# Reading a minibinder's interface with a FimD/PapC C-terminal domain

The target is a FimD/PapC C-terminal domain-containing protein from Enterobacter agglomerans, and the sequence shown may be just one domain of it.

Target sequence: MPTAGAIIPVKFKIRVGAKAIITLLQPDSTKVPFGSVVRISSDSGNEGIVDNDGKVYMSGLPPEGNLTVIGKTQSLKCPYHLIKNDEAHGLNFFTAKCK

The site is a surface of strands and adjoining loops that mixes hydrophobic and charged side chains. An 85-residue helical minibinder meets it mainly through helix 1, the following loop and the start of helix 2.

Starting binder: SEEEEELSRELYYIALNIFASQYARFGRRPTEEDMKAFLKLMKEATGKKKVADWDMEDLERIREAFRKAVAEGKFNIAAAAAEAS

All structures and binding outcomes here come from computation, and none is measured. Mutations are always in the binder. Each trial is compared with the current lead, initially the starting design.

## Trial 1: M35L

Q: M35, in helix 2, rests against target F34. Does M35L bring stronger predicted binding than the current lead has?

A: No, the prediction matches the lead, which stays. Leucine still touches F34, though the pose shifts and binder R29 leaves target G35. Either hydrophobic side chain seems adequate here.

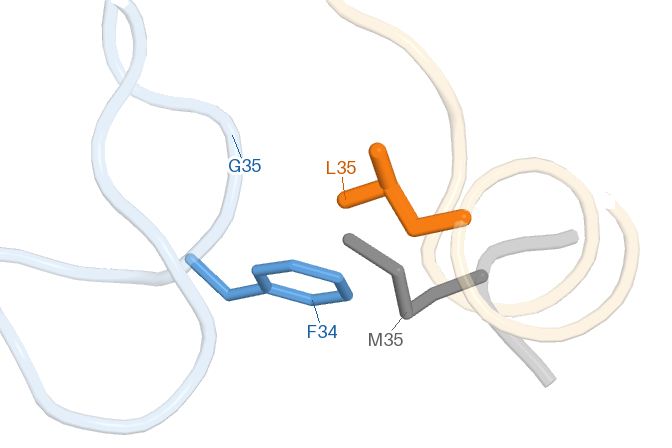
M35L near target F34 and G35, with the old side chain gray, the new one orange and target residues blue. Dashes in these pictures mark polar contacts in a single prediction; some don't hold up in repeat predictions, and the text doesn't count them.

## Trial 2: L16S

Q: L16, in helix 1, only grazes target D51. Which ranks higher for predicted binding, L16S or the current lead?

A: The lead does, and the variant has no reliable pose. So faint a contact hardly explains the loss; perhaps small, polar serine supports the helix less well.

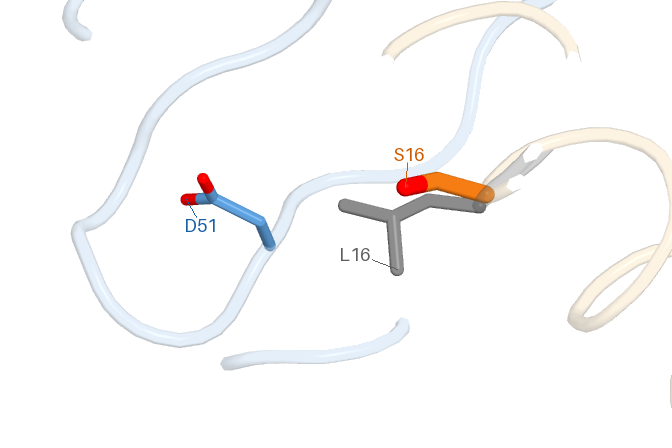
L16S, overlaid on the earlier design's pose, near target D51.

## Trial 3: M56G

Q: M56, in helix 3, has no lasting contact with the target. Would you estimate that M56G strengthens, weakens or preserves binding?

A: It preserves binding, by this estimate, and is not kept. Glycine makes no contact either. The pose shifts: binder R29 trades target G35 for V37, while binder P30 and E32 reach target I49 and F34, respectively.

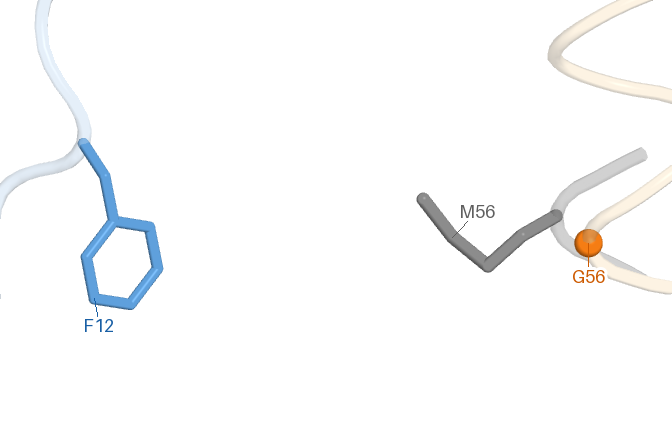
M56G, with target F12.

## Trial 4: L7R

Q: L7, in helix 1, does not consistently touch the target. True or false: L7R would cost the binder some predicted binding.

A: False; binding is predicted to hold, and the lead stays. The pose moves, but arginine finds no steady partner, which probably explains why the charge matters little.

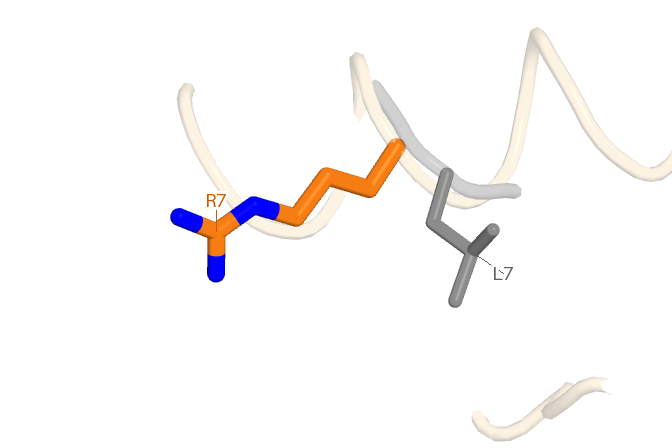
L7R, with no target residue close enough to draw.

## Trial 5: E3I

Q: E3, early in helix 1, lies against target H89. Is predicted binding worse or better with E3I?

A: Neither, so the lead stays. Isoleucine lets go of H89, and binder R29, P30 and E32 rearrange as in trial 3. The H89 contact looks dispensable.

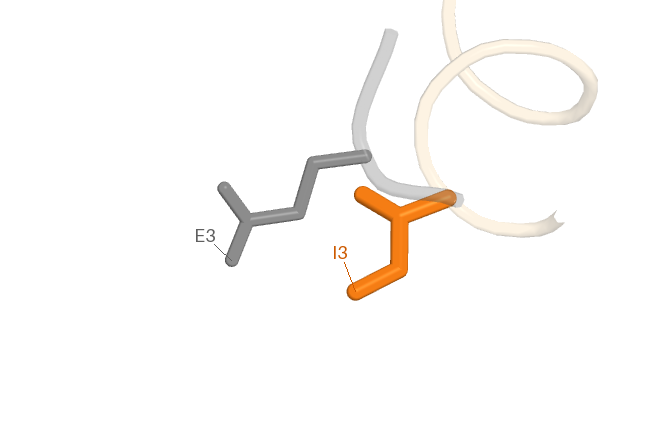
E3I, with the old binder overlaid on the new pose and no target residue near enough to show.

## Trial 6: E10Y

Q: E10, in helix 1, sits against target K19 and Y57, forming a salt bridge with the lysine and a hydrogen bond with the tyrosine. Is E10Y a good or bad idea for binding?

A: Bad, as modelled: binding drops and the pose becomes uncertain. Bulky, neutral tyrosine cannot supply the salt bridge, a likely cause.

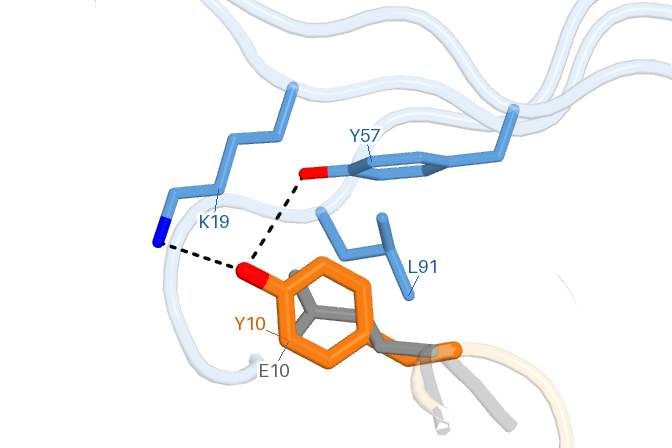
E10Y beside target K19, Y57 and L91.

## Trial 7: E10D

Q: E10D shortens that same partner of target K19 and Y57 while keeping its charge. Does it bring stronger predicted binding?

A: No, predicted binding weakens, and no dependable pose emerges. Charge alone appears insufficient: glutamate's extra carbon may be needed to reach both partners.

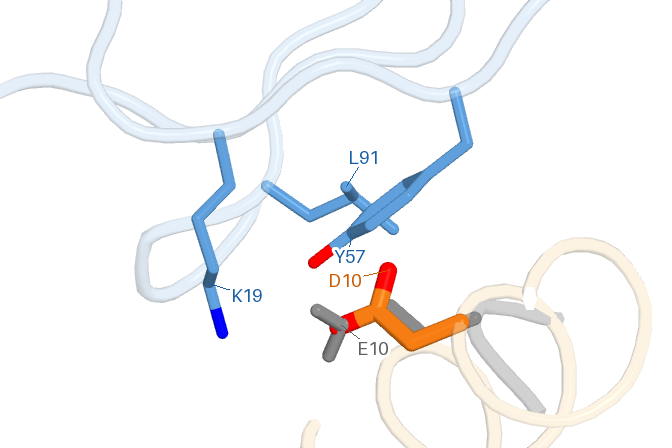
E10D, overlaid on the earlier design's pose, with target K19, Y57 and L91.

## Trial 8: E10D and R29K

Q: E10D again alters the partner of target K19 and Y57, while R29K replaces a loop arginine touching target G35. Which is expected to bind more strongly, this variant or the current lead?

A: The lead is expected to, and the variant cannot be placed with confidence. E10D already loses alone, so we learn only that R29K does not rescue it.

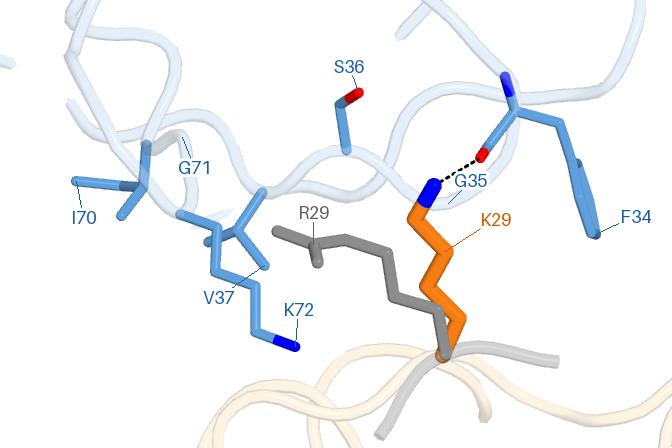
R29K amid target residues including F34, G35, V37 and I70.

## Trial 9: P30V

Q: P30, in the loop, leans on target F34. What is your estimate: does P30V strengthen, weaken or preserve binding?

A: It preserves predicted binding and is not carried forward. In a shifted pose, valine meets target I49 and binder E32 picks up F34. The loop apparently has alternative, equally good seatings.

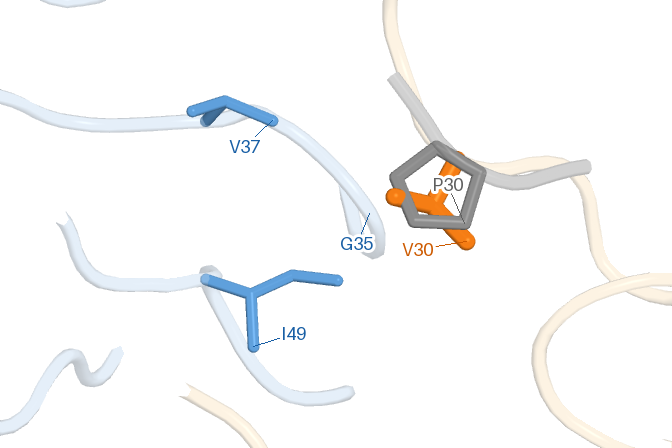
P30V near target G35, V37 and I49, with the old binder overlaid on the new pose.

## Trial 10: Y13F

Q: Y13, in helix 1, nestles among target I21, D51, K55 and Y57 and hydrogen-bonds to D51. True or false: Y13F would cost some predicted binding.

A: False; predicted binding improves, and this becomes the current lead. Phenylalanine gives up the hydrogen bond but keeps those neighbors and adds target V56. As the pose shifts, binder Y12 reaches target D51, binder R29 moves from target G35 to V37, and binder P30 meets target I49. The smaller side chain may let the helix settle better.

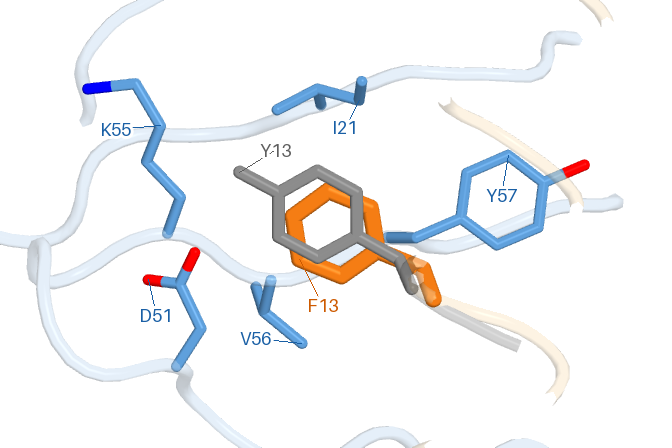
Y13F among target I21, D51, K55, V56 and Y57.

## Trial 11: R9F and P30R

Q: R9, in helix 1, contacts target I21 and F93, and loop residue P30 now contacts target I49. Is predicted binding worse or better with R9F and P30R together?

A: Worse, with no trustworthy pose, so both are dropped. A rigid ring may fit poorly at 9, or a long, charged side chain may disturb the loop; this trial cannot separate the two.

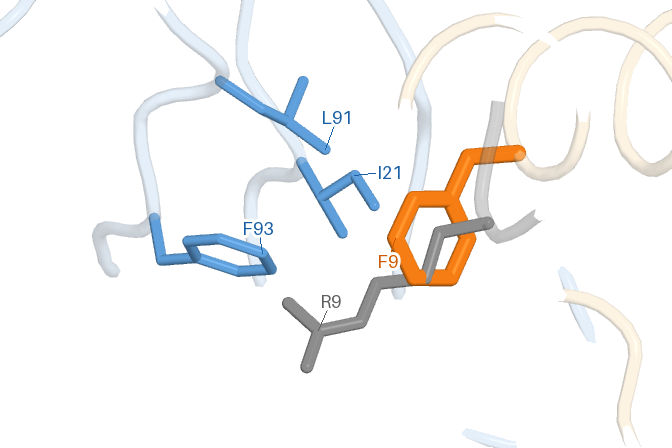
R9F near target I21, L91 and F93.

## Trial 12: A24K

Q: A24, late in helix 1, makes no steady contact with the target. Is A24K a good or bad idea for binding?

A: Good: predicted affinity rises, and the lead takes on K24. Lysine lies against target E47 and forms a salt bridge with it. Its length and charge probably recruit a partner beyond alanine's reach.

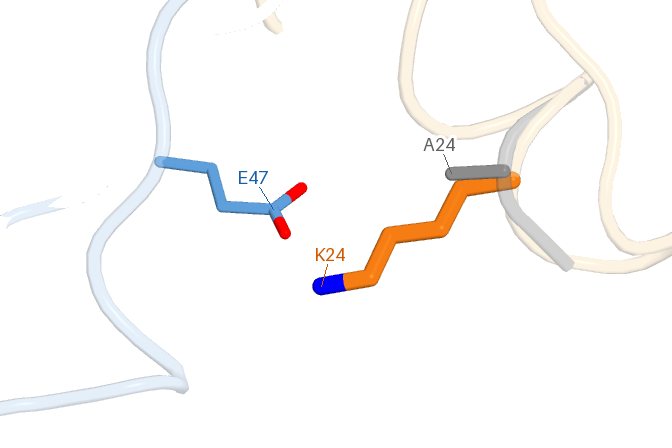
A24K beside target E47.

## Trial 13: Y12K and M56D

Q: Y12, in helix 1, touches and hydrogen-bonds to target D51, while M56 stays clear of the target. Do Y12K and M56D together bring stronger predicted binding?

A: No, it weakens greatly in the prediction, leaving no credible pose. Neither is kept. Losing the ring beside D51 could hurt, as could a new charge disturbing helix 3, but neither effect is isolated here.

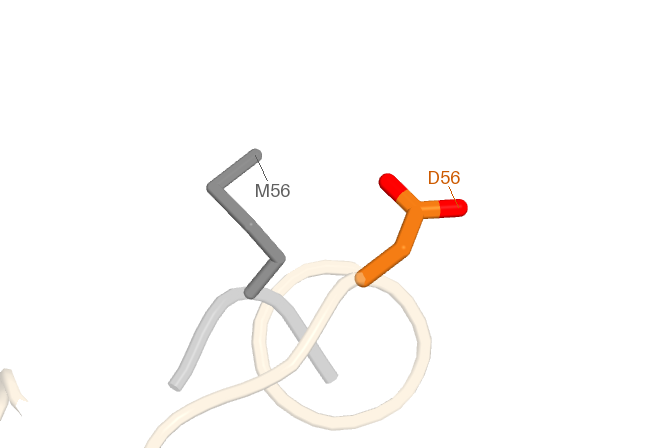
M56D, overlaid on the earlier design's pose, with no target residue within drawing range.

## Trial 14: F13H and D53K

Q: F13 contacts target I21, D51, K55, V56 and Y57; binder D53, in a loop, has no steady target partner. Which ranks higher for predicted binding, F13H with D53K or the current lead?

A: The variant appears stronger, and both mutations carry forward. Histidine keeps those contacts except V56, binder I14 regains target Y57, and K53 finds no partner. A compact polar ring may suit this partly charged patch, but the charge reversal could also contribute, so neither gets sole credit.

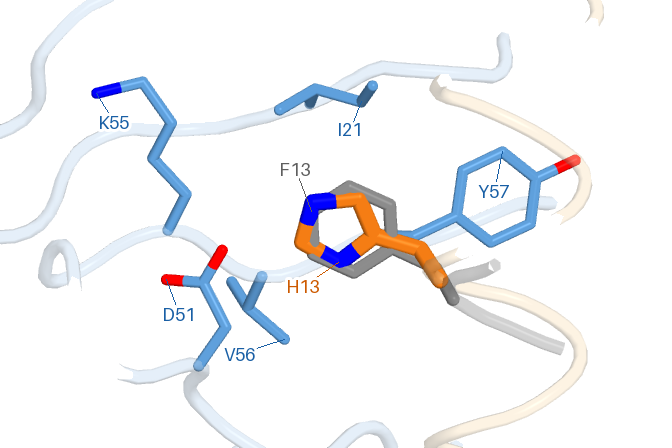
F13H surrounded by target I21, D51, K55, V56 and Y57.

## Trial 15: R29L

Q: R29 now lies across target V37 and I70 and hydrogen-bonds to the I70 backbone. Would you expect R29L to strengthen, weaken or preserve binding?

A: It weakens binding, by this estimate, and is dropped. Leucine keeps only V37, and binder E32 loses target F34. Arginine probably fits because its long stem covers hydrophobic surface while its tip bonds to the backbone.

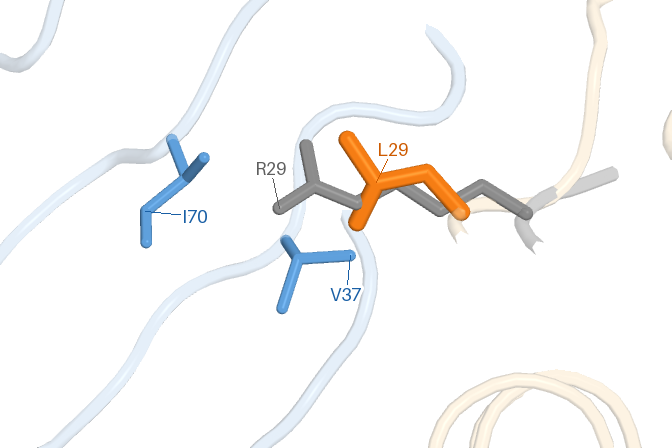
R29L near target V37 and I70.

## Trial 16: A20Y

Q: A20, in helix 1, touches target I49. True or false: A20Y would cost some predicted binding.

A: False; the model shows a gain, and Y20 joins the lead. Tyrosine spreads over target V37, E47 and I49 and hydrogen-bonds to E47. Its ring likely fills space alanine leaves open, while its hydroxyl suits the acidic edge.

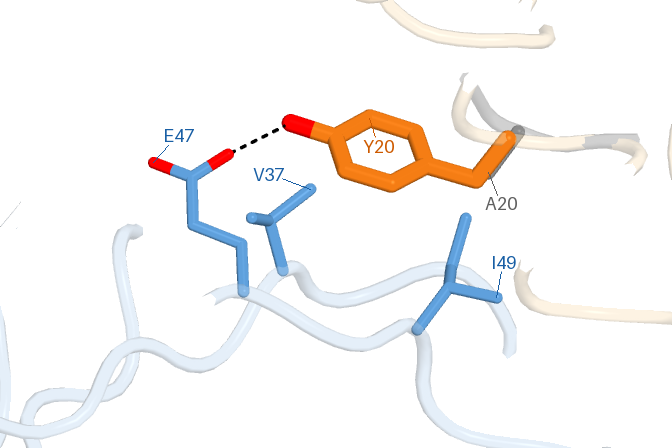
A20Y against target V37, E47 and I49.

## Trial 17: Y12K

Q: Y12 rests on target D51. Is predicted binding worse or better with Y12K alone?

A: Worse, so tyrosine stays. Lysine does form a salt bridge with D51, but the ring's packing is gone and binder R29 stops leaning on target I70. The ring seems worth more than the charge pair. The milder loss than in trial 13 suggests M56D also hurt there, though the lead has since changed.

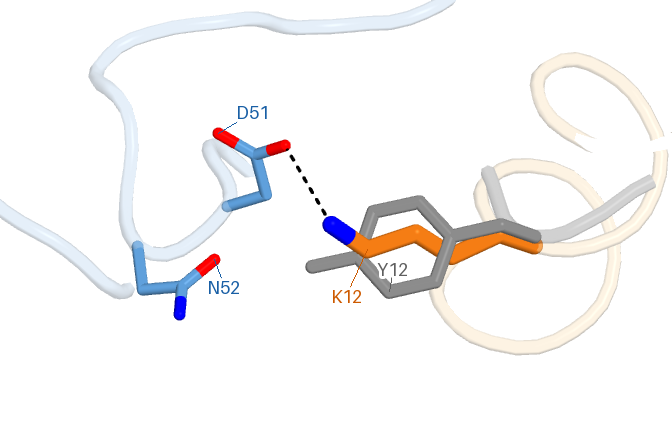
Y12K near target D51 and N52.

## Trial 18: L39M

Q: L39, in helix 2, presses on target F34. Is L39M a good or bad idea for binding?

A: Neither, really: predicted binding holds steady, and the lead stays. Methionine only brushes target F34 and N52, and binder R29 loses its packing against target I70. The interface apparently tolerates some loosening here.

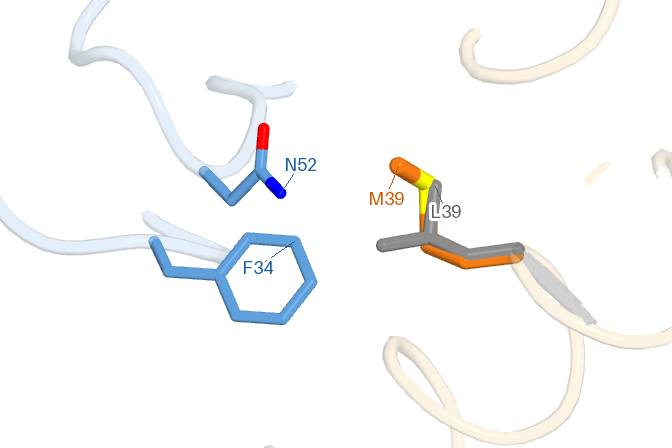
L39M beside target F34 and N52.

## Trial 19: N17V

Q: N17, in helix 1, hydrogen-bonds to the backbone of target I49 and to Y57. Does N17V bring stronger predicted binding?

A: No, predicted binding weakens, and asparagine stays. Valine only skims Y57, and binder E32 loses target F34. Its side chain cannot hydrogen-bond and is less comfortable in a helix than leucine or alanine, but the missing bonds are the likelier cause.

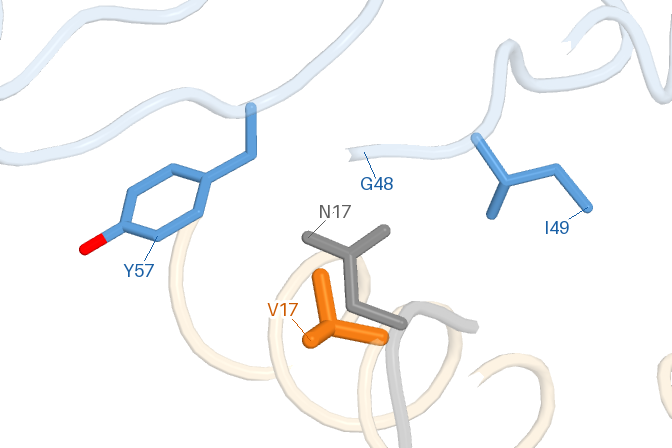
N17V near target G48, I49 and Y57.

## The overall best design

The best design is the lead from trial 16, which differs from the start by Y13H, A20Y, A24K and D53K. Its predicted binding is far better than the starting design's, and its modelled interface is confident.

Final binder: SEEEEELSRELYHIALNIFYSQYKRFGRRPTEEDMKAFLKLMKEATGKKKVAKWDMEDLERIREAFRKAVAEGKFNIAAAAAEAS

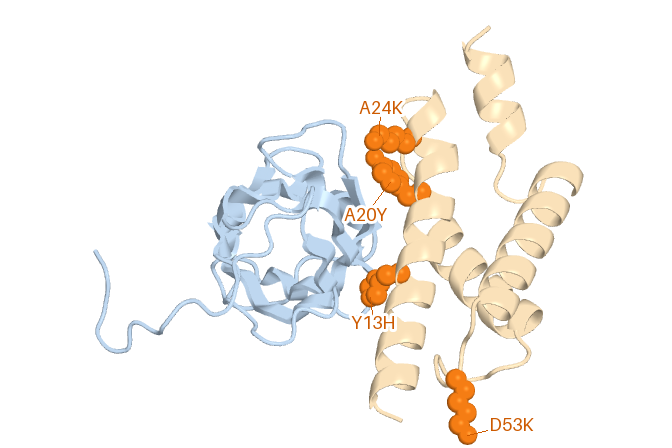
The whole final complex, with the target pale blue, the binder pale orange and side chains that differ from the start as orange spheres.

## What this target wants from a binder

The predictions favor an interface carried by helix 1, with polar groups placed precisely. Binder position 10 wants glutamate to reach target K19 and Y57, and position 17 wants a hydrogen-bonding side chain such as asparagine by the target I49 backbone. Position 13 suits a compact ring among target I21, D51, K55 and Y57; in the final model, histidine also hydrogen-bonds to D51. Binder Y12 and L16 flank that aspartate.

Target E47 rewards both a tyrosine at binder position 20, which also covers target V37 and I49, and a lysine at 24. The binder's loop does best with arginine at 29 reaching target I70. Hydrophobic side chains at binder positions 35 and 39 meet target F34 with some latitude.

The predictions argue against shortening or neutralizing binder E10, replacing N17 or R29 with purely hydrophobic residues, shrinking L16 to serine, or trading the Y12 ring for a positive charge, even one that forms a salt bridge.